Substitutions in a minibinder against serine acetyltransferase

The starting design was an 88-residue helical minibinder modeled against a gammaproteobacterial serine acetyltransferase.

Target sequence: MKSKEVKSFLDGFSGDIKDYLFQDLDRWVEVLKCKKEDPFEFFYSTRQEFRSLIRYRAMIAQKKFSCANILGGIIKIHGGSSNVWVTNLFLSCSDIGPGLYIEHGFSTIVFAKSIGKNFYINQNVTIGTGRGGNPTIGDNVRVGANSVIIGNIFVADDVKVGAGAVLNFEVPKGSTVISQKCRVI

Starting design: SYMAEVMRVAKELIMVLDRWLKRNGISLVDFIEEMQDAGATDEEILEILEEMEKENPGDKGDYERIKELMPELSKAYEALMEAAANGN

In silico complex, binder last:
Amino acid sequence: MKSKEVKSFLDGFSGDIKDYLFQDLDRWVEVLKCKKEDPFEFFYSTRQEFRSLIRYRAMIAQKKFSCANILGGIIKIHGGSSNVWVTNLFLSCSDIGPGLYIEHGFSTIVFAKSIGKNFYINQNVTIGTGRGGNPTIGDNVRVGANSVIIGNIFVADDVKVGAGAVLNFEVPKGSTVISQKCRVI
Amino acid sequence: SYMAEVMRVAKELIMVLDRWLKRNGISLVDFIEEMQDAGATDEEILEILEEMEKENPGDKGDYERIKELMPELSKAYEALMEAAANGN
């Protein structure tokens, strides 16, 4: 879909979802320090993660779970075997607040009860079922690459989950969670 | 689990659709991306597949299986999204 067609498509939305999309765009401009005249066109044409975000918002807003969009979240065949499938970006949370930023995004699964505003997520992240169910995530949470967040826990506002960390317990607001240091043997 | 059901249905649909599209010289990845970019509904996707079946009749079983699996995938995904919202 070309940039003109996307803008026309977005004009078909109203209310909260259009506002979410503009806040998402503002967040991407801020994070990437974009100085382009038309940042929407620039991100849409150059960032797969931004296209995925747009498609996710549209799917939630229209409550149309088309097979193309579902399958698009699953990485297609490749590798040594013709039927090897790898998850690309799978956002299985219908309540993700505005200002969503996705860094790279591949091999990432999000299965949470809800996620607040200004969520920042990297690649190879698993958010999903653990002890007691699924996580609830607050505002301004940042999730580092290769991390895991699981279980019926509340991840408080302003928490930063460091790369490679496994978070299955609750931590105070503003905490930074890191993995254990490697050993040299 | 709800995710496992979505993945089960998706894997079968991918296998059958890939096999069927390959007979028509079409990459599954390119087809999915094109349908996403067009904003195609499942009904529109099925119309495209039906025209292709008319032009190049093949394994009747694969086409019929695709028609069965598409609504099954959508239902499984809707169940997953509801479960996520309810905390299951």

The binder's fourth helix lay across the target's Phe65, Cys67, Ile70, Phe90 and Phe111. Its first two helices covered target Leu71 and Trp85, and its Asp37 formed a salt bridge with target Arg55. All structures here are models, and every effect on binding is a prediction, not a measurement. Each mutant was compared with its parent, the best design up to that point.

The first mutant combined Ile45 to Phe with Leu80 to Tyr. Ile45 had grazed target Ala68, while Leu80 rested on target Phe90, Ser92 and Phe111. This variant was predicted to bind less strongly and was dropped. It could not be placed reliably on the target, and either added ring may have caused crowding.

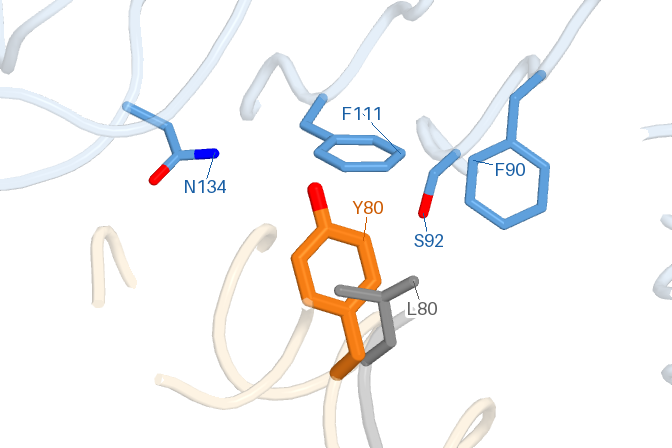
Leu80 to Tyr near target Phe90, Ser92 and Phe111, with the old side chain gray, the new one orange and target residues blue. In every panel, a dashed line is a polar contact in that particular model; the text goes by what most predictions agree on, which may be fewer bonds.

Met3 to Leu altered a first-helix residue that touched target Phe90. Predicted affinity stayed about the same, so the parent was retained. Leucine kept Phe90 and reached target Ile109, while binder Tyr77 lost its hydrogen bond to the target Leu91 backbone. Either hydrophobic side chain seemed adequate here.

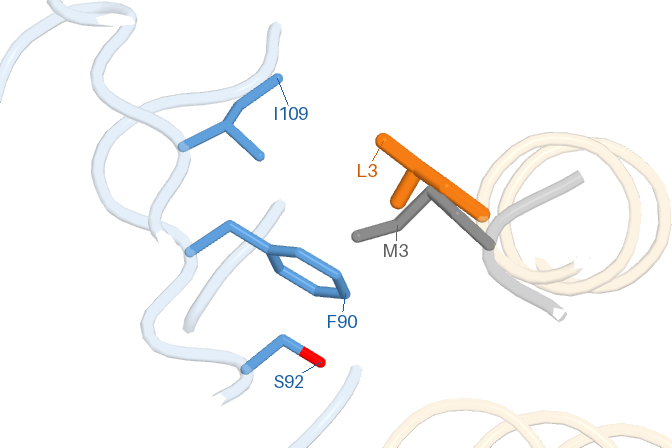
Met3 to Leu near target Phe90, Ser92 and Ile109.

Met70 to Tyr replaced a fourth-helix residue lying against target Cys67. The model indicated a loss in affinity, and Met70 stayed. No dependable binding mode emerged, perhaps because a rigid ring could not settle where flexible methionine had.

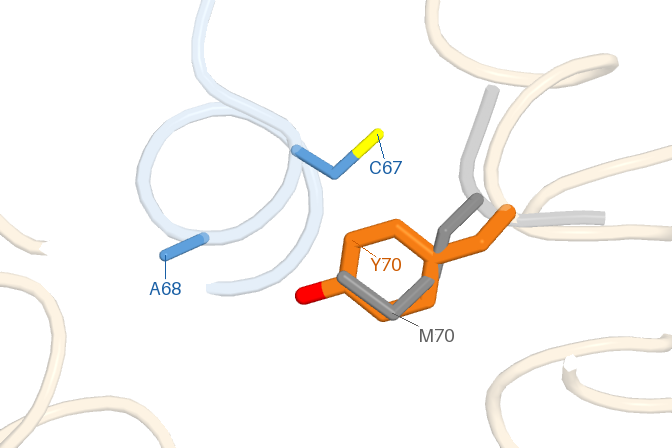
Met70 to Tyr beside target Cys67 and Ala68.

Met15 to Tyr was paired with Met81 to Lys. Met15 had no consistent target contact, whereas Met81 nestled among target Phe65, Ser92, Cys93 and Ser94. The pair was predicted to be very detrimental to binding and was discarded. The mutant's position on the target was uncertain. Burying a lysine charge was a plausible cause, although the tyrosine could also have contributed.

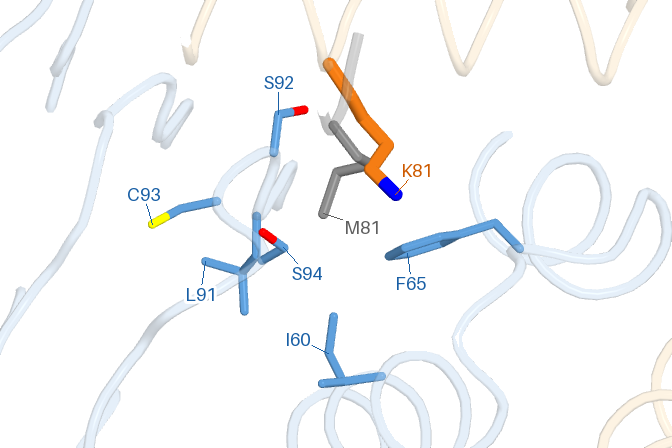
Met81 to Lys among target Phe65, Ser92, Cys93 and Ser94.

Leu80 to Arg changed only the residue on target Phe90, Ser92 and Phe111. The complex was predicted to weaken, and leucine stayed. The model found no convincing placement. A long, charged side chain probably suited this largely aromatic patch poorly.

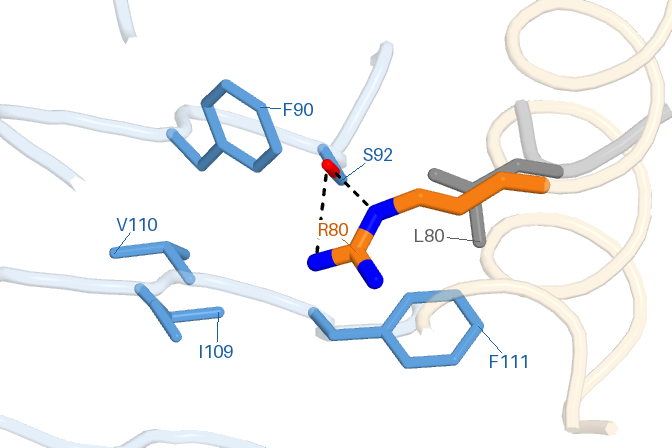
Leu80 to Arg near target Phe90, Ile109 and Phe111.

Asp37 to Glu came with Leu80 to Phe, altering both the salt bridge to target Arg55 and the contact with target Phe90 and Phe111. Predicted affinity was lower, and neither was kept. The binding mode was again unresolved. All three Leu80 replacements were larger than leucine, suggesting limited room, though only arginine was tested alone.

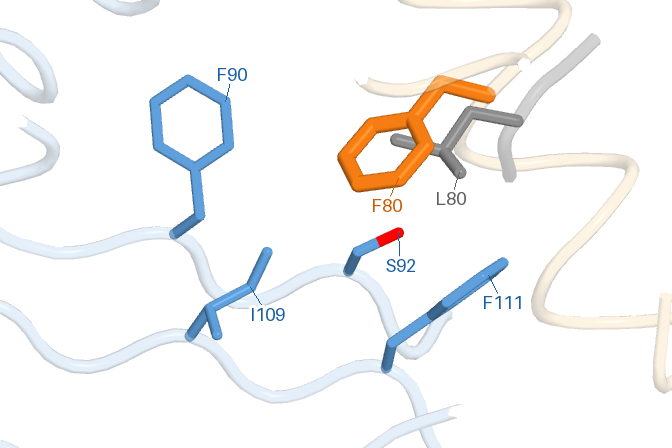
Leu80 to Phe near target Phe90, Ser92 and Phe111.

Glu78 to Trp replaced a fourth-helix residue that leaned on target Phe65. This variant was expected to bind less strongly and was set aside. Tryptophan might in principle stack with phenylalanine, but there was no trustworthy model of the complex to explain the result.

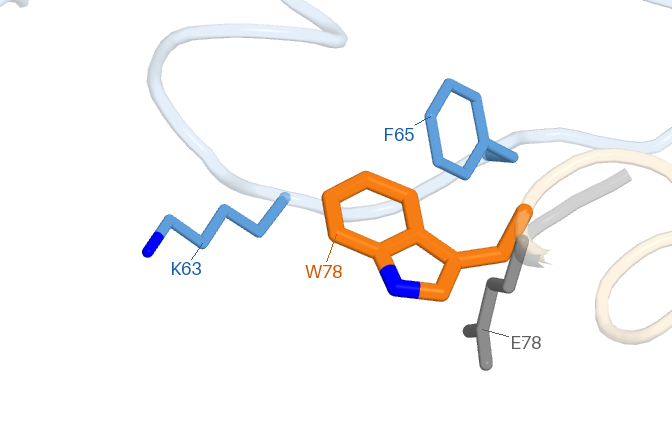
Glu78 to Trp beside target Lys63 and Phe65.

Gly39 to Tyr added a side chain in the loop between the second and third helices, where glycine had only brushed target Met1. Predicted affinity improved greatly, and this mutant became the parent. Tyr39 contacted target Met1, Val6, Phe9, Arg55 and Ala58, and hydrogen-bonded to target Tyr44. The ring apparently filled a vacant, largely hydrophobic pocket that also offered a polar partner.

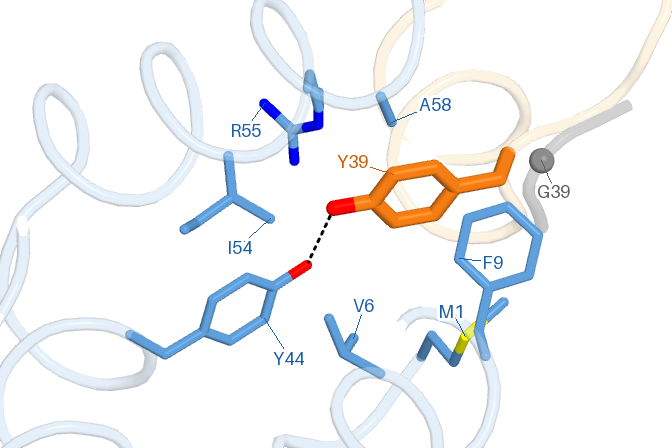
Gly39 to Tyr among target Met1, Val6, Phe9, Tyr44, Arg55 and Ala58.

Leu73 to Gln changed a fourth-helix residue seated on target Cys67, Ile70 and Leu71. The model showed a loss in affinity, so Leu73 remained. Glutamine kept the first two contacts but lost Leu71, and a new hydrogen bond from the binder's Ala40 backbone to target Ser66 did not compensate. A polar amide was probably a poor match for this nonpolar surface.

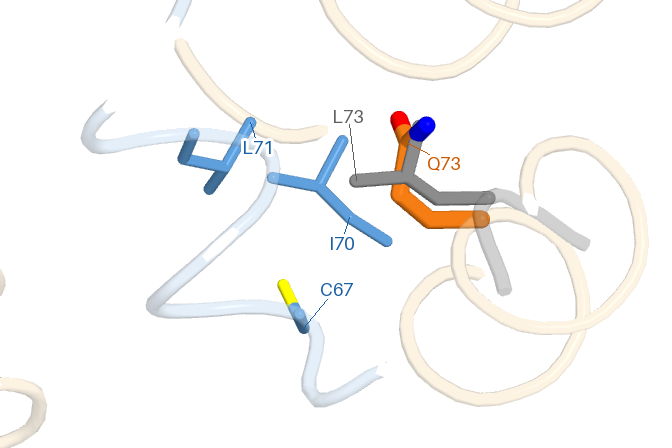
Leu73 to Gln against target Cys67, Ile70 and Leu71.

Asp37 to Glu was then tried alone. In this parent, Asp37 paired with target Arg55 and shared a backbone hydrogen bond with target Met1. The substitution was predicted to be roughly neutral and was not adopted. The backbone bond survived, but the salt bridge disappeared, as did binder Tyr39's bond to target Tyr44 and binder Leu80's contact with target Phe90. The salt bridge thus seemed dispensable, which cast suspicion on Phe80 in the earlier double mutant, although the parents differed.

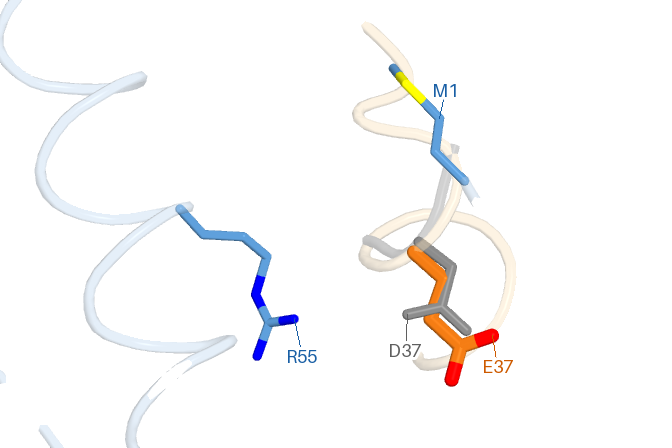
Asp37 to Glu near target Met1 and Arg55.

Ala84 to Gln and Asn86 to Tyr altered the binder's C-terminal end. Ala84 had touched target Phe111, and Asn86 had skimmed target Lys113. The modeled complex weakened, and both were dropped. Gln84 kept Phe111 and added target Ser92, while Tyr86 found no lasting partner. These contacts did not explain the loss.

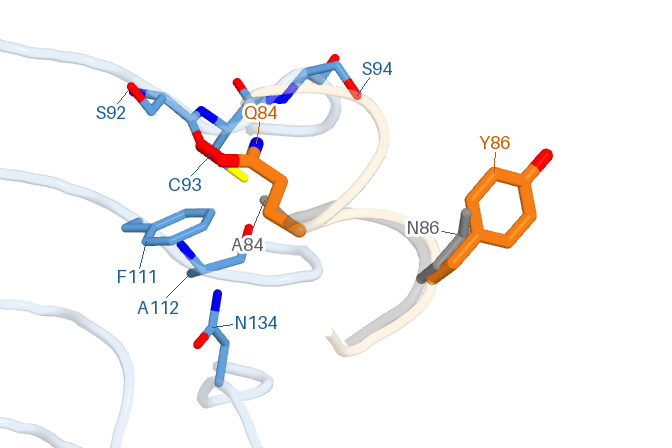
Ala84 to Gln and Asn86 to Tyr, with target Ser92, Phe111 and Asn134.

Val29 to Glu was combined with Ser74 to Ile. Val29 had touched target Ile77, and Ser74 had hydrogen-bonded to the backbone of target Phe65. Predicted affinity was higher, and both were carried forward. Ile74 lay against target Phe65, Ser66 and Cys67, while Glu29 only grazed target Lys76 and His78. Elsewhere, binder Glu43 paired with target Lys64 and the binder's Ala84 backbone bonded to target Asn134, while binder Tyr77 lost its bond to target Leu91. Broader nonpolar contact at position 74 may have outweighed serine's hydrogen bond, but neither substitution was isolated.

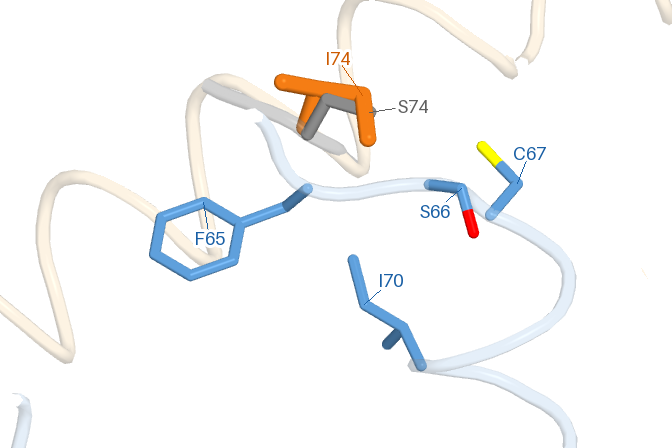
Ser74 to Ile beside target Phe65, Ser66, Cys67 and Ile70.

Leu28 to Ile came with Gly87 to Asp. Leu28 had rested on target Trp85, and Gly87, in the tail, had loosely approached target Lys113 and residues 132 to 134. This variant was predicted to bind more strongly and became the parent. Ile28 kept Trp85, while Asp87 formed a salt bridge with target Lys113 and a hydrogen bond with target Asn152. The backbones of binder Ala84 and Asn86 gained bonds to target Lys113 and Asn134, respectively. The acid may have anchored the tail, though its effect was not separated from that of Ile28.

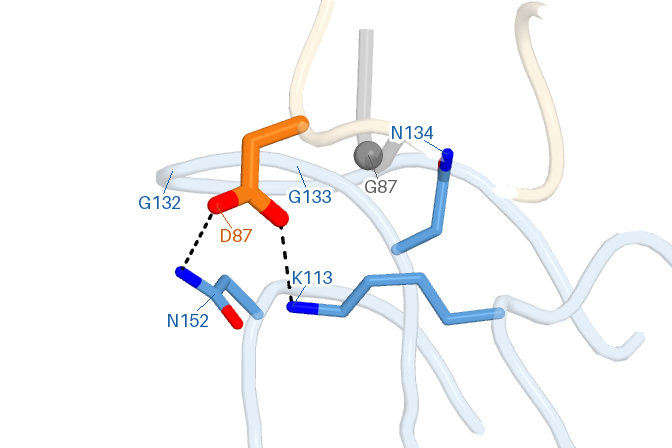
Gly87 to Asp near target Lys113, Asn134 and Asn152.

Tyr39 to Glu and Asp87 to Gly changed the residue in the pocket by target Phe9 and the partner of target Lys113. Predicted affinity fell sharply, and the parent stood. Glu39 retained only Phe9, Gly87 made just glancing contacts, and binder Glu43 lost its salt bridge. Losing the pocket-filling ring probably mattered, given its earlier effect alone, but the released tail may have shared the cost.

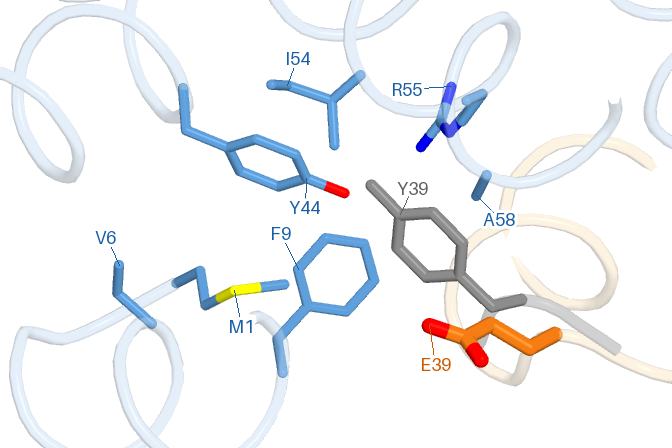
Tyr39 to Glu among target Met1, Val6, Phe9, Tyr44 and Arg55.

Tyr77 to Pro replaced a fourth-helix residue spanning target Phe65, Ile70 and Phe90. The model showed a large loss in affinity, so Tyr77 stayed. Proline touched only Phe65, and binder Ile28 and Glu29 lost their contacts with target Trp85 and Lys76. Proline probably both removed a broad contact surface and distorted the helix, since it cannot donate a backbone hydrogen bond.

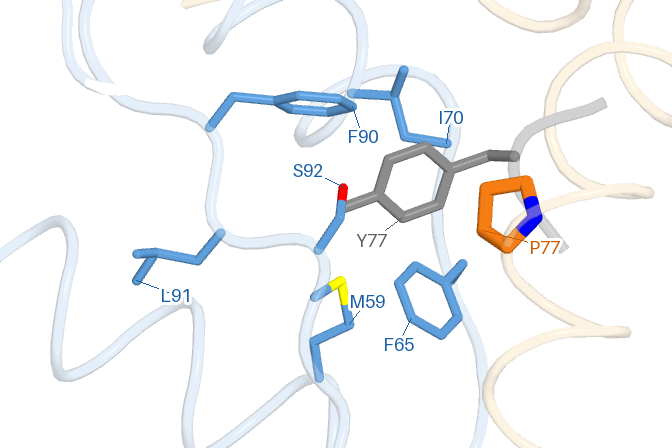
Tyr77 to Pro near target Phe65, Ile70 and Phe90.

The best design carried Leu28 to Ile, Val29 to Glu, Gly39 to Tyr, Ser74 to Ile and Gly87 to Asp. It was predicted to bind far better than the starting design, with a confidently modeled interface in which Glu29 formed a salt bridge with target Lys76.

Final design: SYMAEVMRVAKELIMVLDRWLKRNGISIEDFIEEMQDAYATDEEILEILEEMEKENPGDKGDYERIKELMPELIKAYEALMEAAANDN

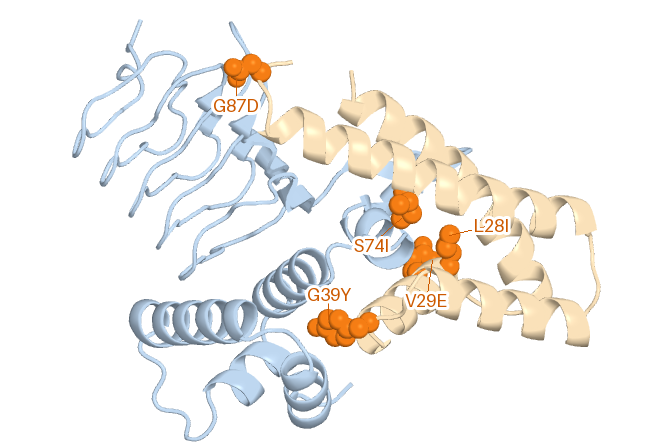
The final complex, with the target pale blue, the binder pale orange and side chains that differ from the start as orange spheres.

Overall, the predictions favored tyrosine at binder position 39, filling the pocket by target Val6, Phe9 and Tyr44. They favored a largely hydrophobic fourth-helix face: Met70 and Leu73 by target Cys67, Tyr77 and Met81 by target Phe65, and Leu80 by target Phe111. Ile74 and acids facing target Lys76 and Lys113 were also favored, though only within paired substitutions. Position 3 accepted methionine or leucine, and position 37 either acid. The predictions argued against bulky rings at 70 and 78, glutamine at 73, proline at 77 and arginine at 80, and less conclusively against rings at 80, lysine at 81 and glutamate at 39.